# A Two-Helix Minibinder Against Exportin-T

A tyrosine marks one flank of the binding site on Exportin-T from *Rotaria*, beside a stretch of largely hydrophobic helical surface bordered by loops. The binder was a 70-residue minibinder with two helices. All structures and binding changes described here were computed, and none was observed experimentally.

Target sequence, possibly a single domain: MIYTSELCEKVISAVLCSFNSKTTDDEKQNALKFLDDLKENQPILCSTISFELLKQTNNQPILHHFSLNLLESIIKHKWNILKVDERNLIKKQLFFIIKSTYLNQIFMNSIHIRNSLAKCLVELIKRDCFEKVNTTLDEMINMIQEITQIQGDKVSAGKTTIRVFPTAPTITYSLRTNEW

Starting binder: MSEAQRRILRRLDDLMRELRALRRRFARVLRRLRRRGDDSGASAAERVIEVLDFPLKMLSYLKEEIRDYE

Predicted complex (target, then binder):
Amino acid sequence: MIYTSELCEKVISAVLCSFNSKTTDDEKQNALKFLDDLKENQPILCSTISFELLKQTNNQPILHHFSLNLLESIIKHKWNILKVDERNLIKKQLFFIIKSTYLNQIFMNSIHIRNSLAKCLVELIKRDCFEKVNTTLDEMINMIQEITQIQGDKVSAGKTTIRVFPTAPTITYSLRTNEW
Amino acid sequence: MSEAQRRILRRLDDLMRELRALRRRFARVLRRLRRRGDDSGASAAERVIEVLDFPLKMLSYLKEEIRDYE
């Protein structure tokens, strides 16, 4: 099964059905079964749909919350069966959403969304950090340095004489010289 | 607790210490900008502090997970 806009609309409908007070218990159970079967049998497709819903920032908040819960579940329970390319895709998309949140202020007014993003990244790092070749913690630190530099440059350009970043970030240097 | 866990936890502590030091520096910058009445600069410094609070919170969660890891 591949990503289609029709499949994405089916997922949206199933989520909204699960929280609609007018739907029967049987309809809710059918919707939940569809979502669970998709997660169990097509985890990378499920993650693709979740990231698409997150990128549509004007979606109903329930769709954003569900997408993040689904991503967390995939990382926690399906990580070992994903191919390396699939894992890297999820990492890239998660970092993109986090960068967008802090650089473009997309989810800055939703503490619950920001906390859920942090949980997803923690679960991802936790699964990576004991392997011989692990990069996710370093990638997170590089992202933080990038975001901090961009925002710090705005402080410097904002009529201040205060130098915000004196030299190369110590955090990045430490990570590059200290092997896991 | 394993040696690998201890190494990772020490690394996380070092990272958090460096991030806290950076956060304190921006807090000092923010105070100076407020004293000068530079509202635009103060707002930007507040955003940097908010950005730094994300990894500090996340690393705190990660420390607890690694400490409890089998």

Each step made substitutions in the baseline, the best binder up to that point.

## The ends of the interface

With alanine in place of Gly41, binding was expected to increase greatly over the starting design. The glycine had grazed the target's Gly158, whereas the alanine grazed Val155, and the binder's Phe54, Pro55 and Tyr61 gained contacts farther along. Alanine favors helices, so it may have steadied the second helix. This variant became the baseline.

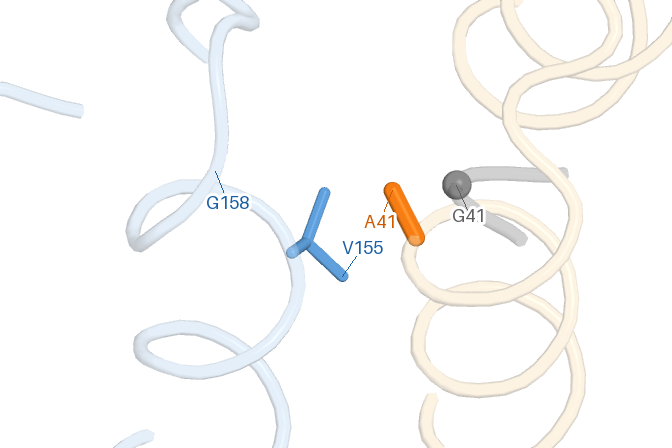
Alanine (orange) in place of Gly41 (gray), with the target's Val155 and Gly158 in blue. Only one of the repeated predictions is pictured each time, with dashes for its possible hydrogen bonds; the description keeps to bonds found in a majority of the models.

The next step examined threonine in place of Ile8, and predicted binding was sharply diminished. Isoleucine had rested against the target's Cys129 and Phe130. Threonine made no lasting contact, and the binder's Ala4 also lost Phe130. The smaller, polar side chain probably covered this hydrophobic loop poorly.

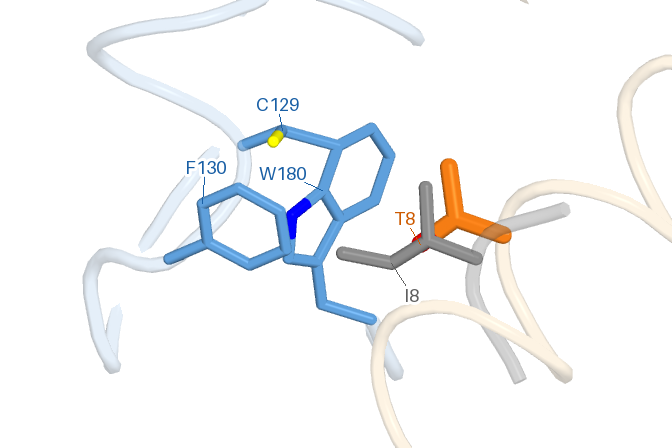
Threonine in place of Ile8, with the target's Cys129 and Phe130.

## Along the helical faces

Taken together, histidine in place of Glu18 and phenylalanine in place of Leu62 appeared strongly to disfavor binding in the model. Histidine gave up the glutamate's contacts with the target's Ala168 and Ile171, only brushing Leu175 and Asn178. Phenylalanine kept the leucine's partners, Val122 and Ile125, and added Lys126 and Cys129. That wider reach did not rescue the pair, and neither substitution could be blamed alone.

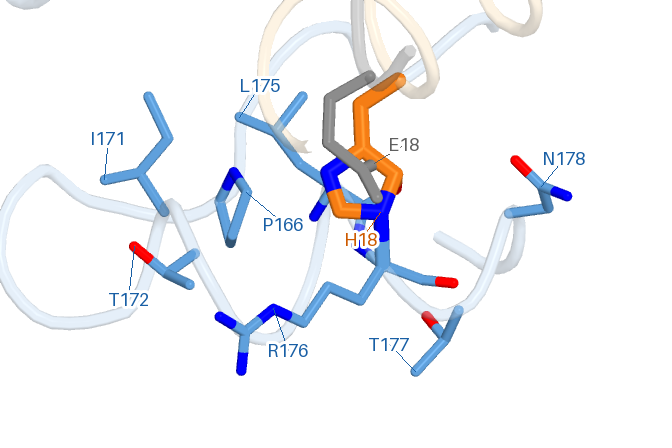
Histidine in place of Glu18, with the target's Ile171, Leu175 and Asn178.

Tyrosine in place of Val51 led to a large predicted loss of affinity. Valine had fitted against the target's Tyr102 and Ile147. The new ring kept Tyr102 but traded Ile147 for Met108 and Gln151, and the binder shifted, suggesting that the space suited a compact side chain.

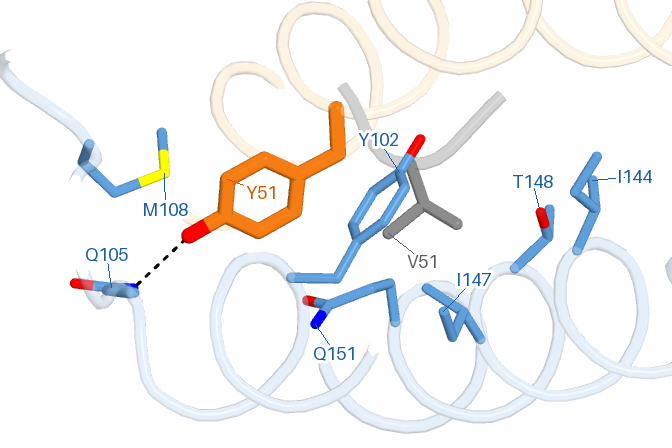
Tyrosine in place of Val51, with the target's Tyr102, Met108, Ile147 and Gln151.

For valine in place of Ala45 with asparagine in place of Tyr61, the prediction was much poorer binding. The binder moved, and position 45 went from skimming the target's Val155 to lying against Trp180. The tyrosine had covered the target's Ala118, Lys119 and Val122, whereas asparagine scarcely reached Val122. Losing the ring was a plausible cause, though the valine could also have contributed.

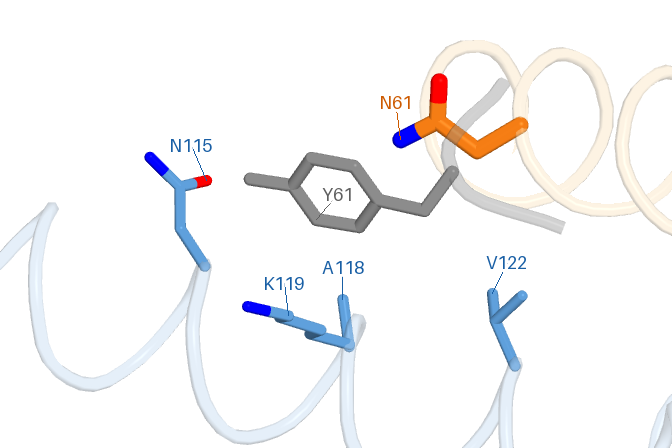
Asparagine in place of Tyr61, with the target's Ala118, Lys119 and Val122.

With histidine in place of Phe54, the modelled interaction was severely undermined. Phenylalanine had occupied a pocket formed by the target's Ile98, Tyr102, Leu117, Ala118 and Leu121. Histidine stayed against Tyr102 and hydrogen-bonded to it and to Asn115, but left the other pocket residues as the binder shifted. The polar bonds apparently could not repay the lost hydrophobic burial.

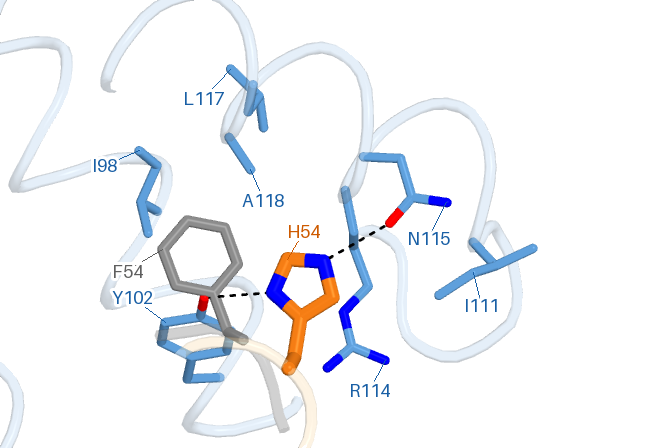
Histidine in place of Phe54, with the target's Ile98, Tyr102, Asn115, Leu117 and Ala118.

## The margins of the site

With methionine in place of Gln5 and tyrosine in place of Phe26, binding was expected to fall far below the baseline. Methionine retained the glutamine's contact with the target's Phe130. Tyrosine settled against Val155 and Val164, where phenylalanine had only brushed Val155 and Phe165. Elsewhere, contacts with the target's Met108, Leu137 and Ile171 changed or disappeared, but nothing clearly explained so large a decline.

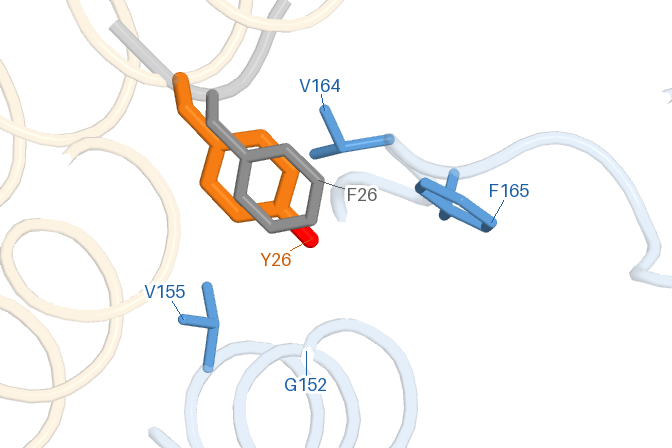
Tyrosine in place of Phe26, with the target's Val155, Val164 and Phe165.

Lysine in place of Arg32 was examined next, and computed binding was greatly diminished. Neither side chain held a steady contact, and the charge was conserved. The binder's Pro55 lost the target's Met140, but the contacts left the size of the effect unexplained.

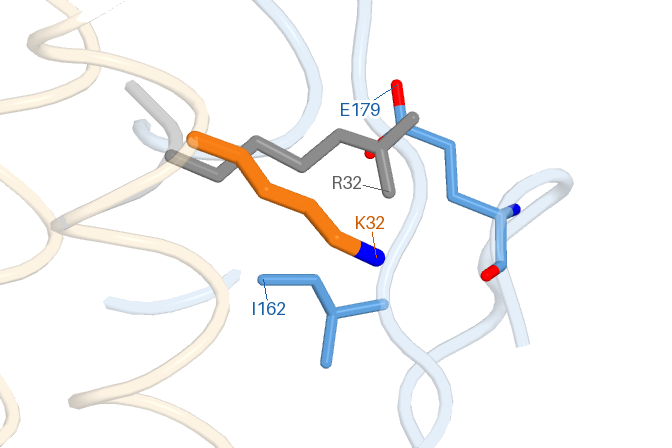
Lysine in place of Arg32, with the target's Ile162 and Glu179.

Taken on its own, glutamate in place of Lys57 appeared highly unfavorable to predicted binding. The lysine's light touch on the target's Asn115 vanished, the binder shifted, and its Phe54 lost the target's Leu117. Reversing the charge may have disturbed the seating of the second helix.

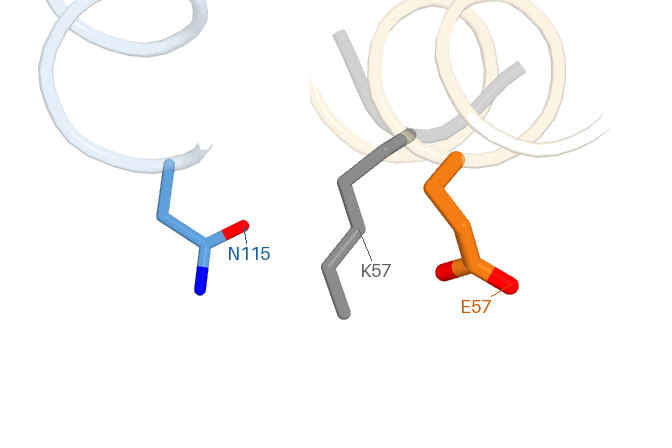
Glutamate in place of Lys57, with the target's Asn115.

Serine in place of Val29 with tryptophan in place of Tyr61 brought a steep predicted loss of affinity. Serine abandoned the valine's contact with the target's Val164, while tryptophan covered Ala118, Lys119 and Val122 as tyrosine had. The lost hydrophobic contact may have mattered, but the larger ring could not be excluded as a cause.

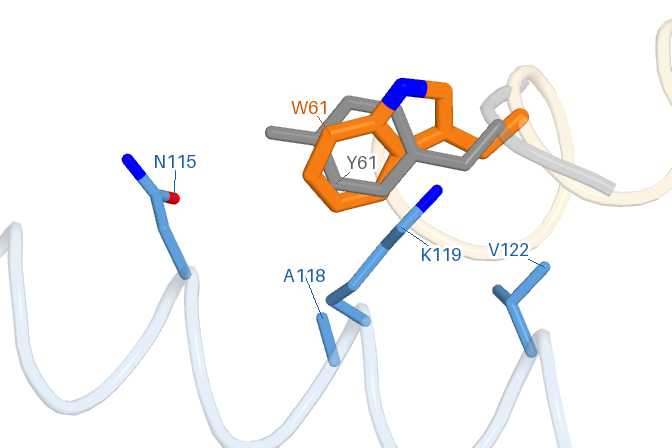
Tryptophan in place of Tyr61, with the target's Ala118, Lys119 and Val122.

## The central helices and their surroundings

For glutamate in place of Arg25 with valine in place of Met58, the prediction was improved binding. The arginine's hydrogen bond to the backbone of the target's Arg163 gave way to a glancing contact. Valine kept the target's Ala118, Leu121 and Met140 but relinquished Val122 and Ile125. Meanwhile the binder's Leu33, Val51 and Leu59 gained the target's Thr160, Ile144 and Met140, respectively. A shorter side chain may have let the helix settle, or glutamate may have complemented the arginine's charge. The effects were not separated, and both substitutions entered the baseline.

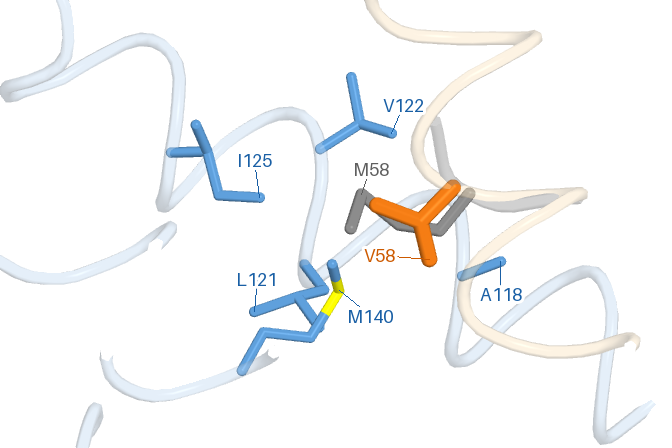
Valine in place of Met58, with the target's Ala118, Leu121, Val122, Ile125 and Met140.

With arginine in place of Leu52, the computed interaction was badly undermined. Leucine had lightly touched the target's Ile144 and Thr148. Arginine lay against Thr148, but the binder took up a different position, perhaps because a long, charged side chain could not be buried there.

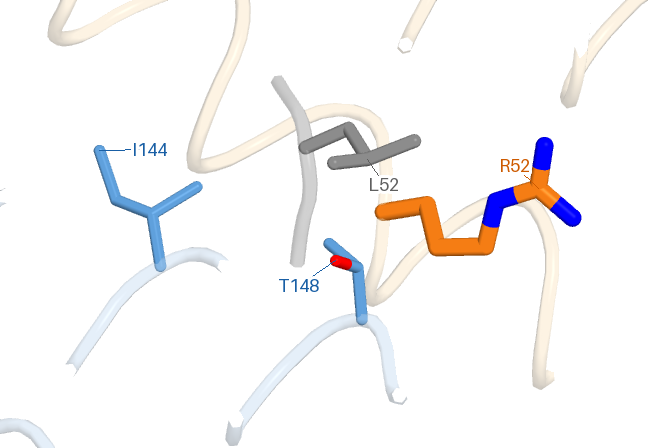
Arginine in place of Leu52, with the target's Ile144 and Thr148.

## The tail and the flanks

With alanine in place of Tyr69, binding was expected to decrease from the baseline. Neither residue contacted the target steadily, yet the binder's Gln5, Ile8 and Leu15 lost the target's Phe130, Cys129 and Leu137, respectively. The tyrosine may have supported the first helix indirectly.

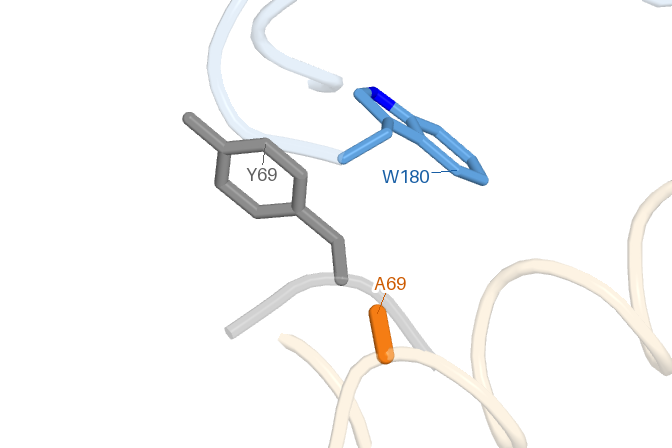
Alanine in place of Tyr69, with the target's Trp180.

Lysine in place of Arg47 was then examined, and predicted binding was essentially unaffected. Both long, basic side chains lay against the target's Gln151, which may explain the tolerance despite a shift of the binder. The baseline kept arginine.

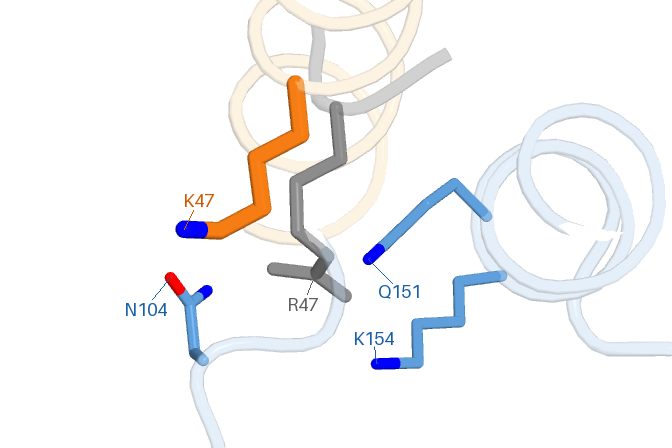
Lysine in place of Arg47, with the target's Gln151 and Lys154.

Taken on its own, leucine in place of Glu50 appeared roughly neutral in the model. Glutamate had grazed the target's Tyr102, and leucine instead met Met108. The binder's Val58 lost the target's Leu121, possibly offsetting the new hydrophobic contact. The substitution was not carried forward.

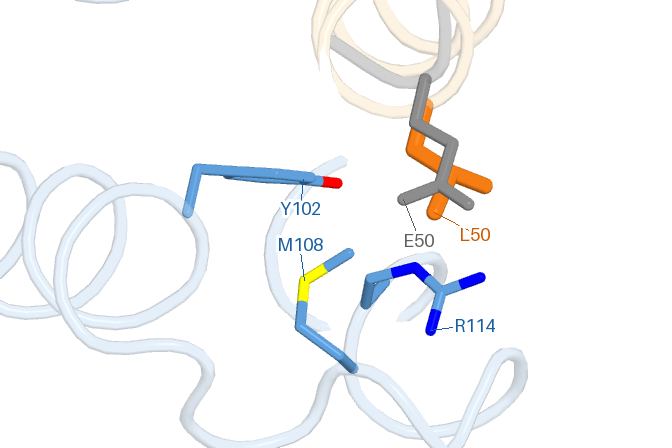
Leucine in place of Glu50, with the target's Tyr102 and Met108.

Phenylalanine in place of Leu15 with serine in place of Ala44 gave a predicted loss of affinity. Leucine had bridged the target's Leu137 and Ile141, but phenylalanine held only Ile141. Serine preserved the alanine's contacts with Lys154 and Val155. A poorer fit of the ring was plausible, though it was not tested alone.

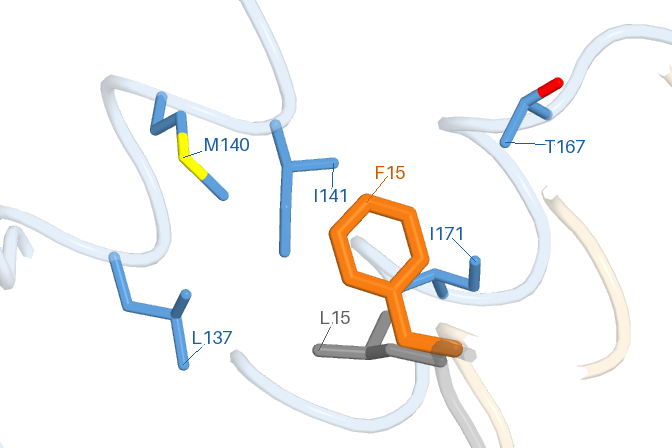
Phenylalanine in place of Leu15, with the target's Leu137 and Ile141.

## What the target wanted

The best design carried alanine in place of Gly41, glutamate in place of Arg25 and valine in place of Met58. It was predicted to bind far better than the starting design, through a confidently modelled interface.

Final binder: MSEAQRRILRRLDDLMRELRALRREFARVLRRLRRRGDDSAASAAERVIEVLDFPLKVLSYLKEEIRDYE

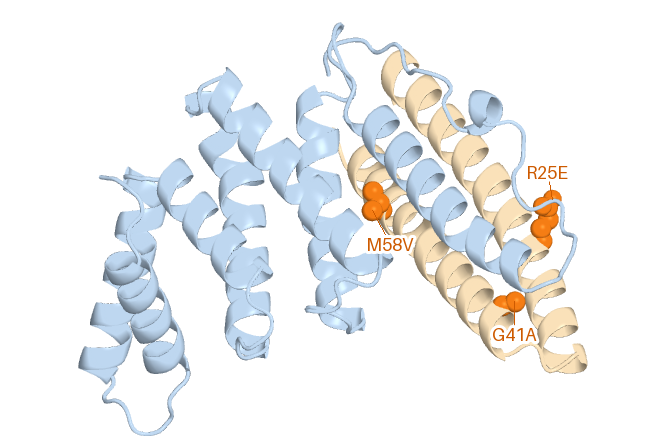
The final complex, with the target in pale blue, the binder in pale orange and the side chains that differ from the start as orange spheres.

The predictions favored a hydrophobic second helix with closely fitted side chains. The binder's Phe54 filled the pocket beside the target's Tyr102, compact Val51 met Ile144 and Ile147, and Leu52 was preferred to arginine. Alanine suited position 41 better than glycine. On the first helix, the predictions favored hydrophobic Ile8 against the target's Cys129 and Phe130.

Paired substitutions gave weaker support for the binder's aliphatic Leu15, Val29 and Val58, for acidic Glu25, and for Tyr61 across the target's Ala118, Lys119 and Val122. At the rim, the binder's Arg11 and Glu65 formed salt bridges with the target's Asp138 and Lys126, though neither was varied. Position 47 accepted either basic residue tried, and position 50 accepted leucine.

The predictions argued against polar replacements at binder positions 8 and 54, a bulky ring at 51, a positive charge at 52 and a negative one at 57. They also favored keeping Arg32 and Tyr69, although neither held a steady contact when it was tested.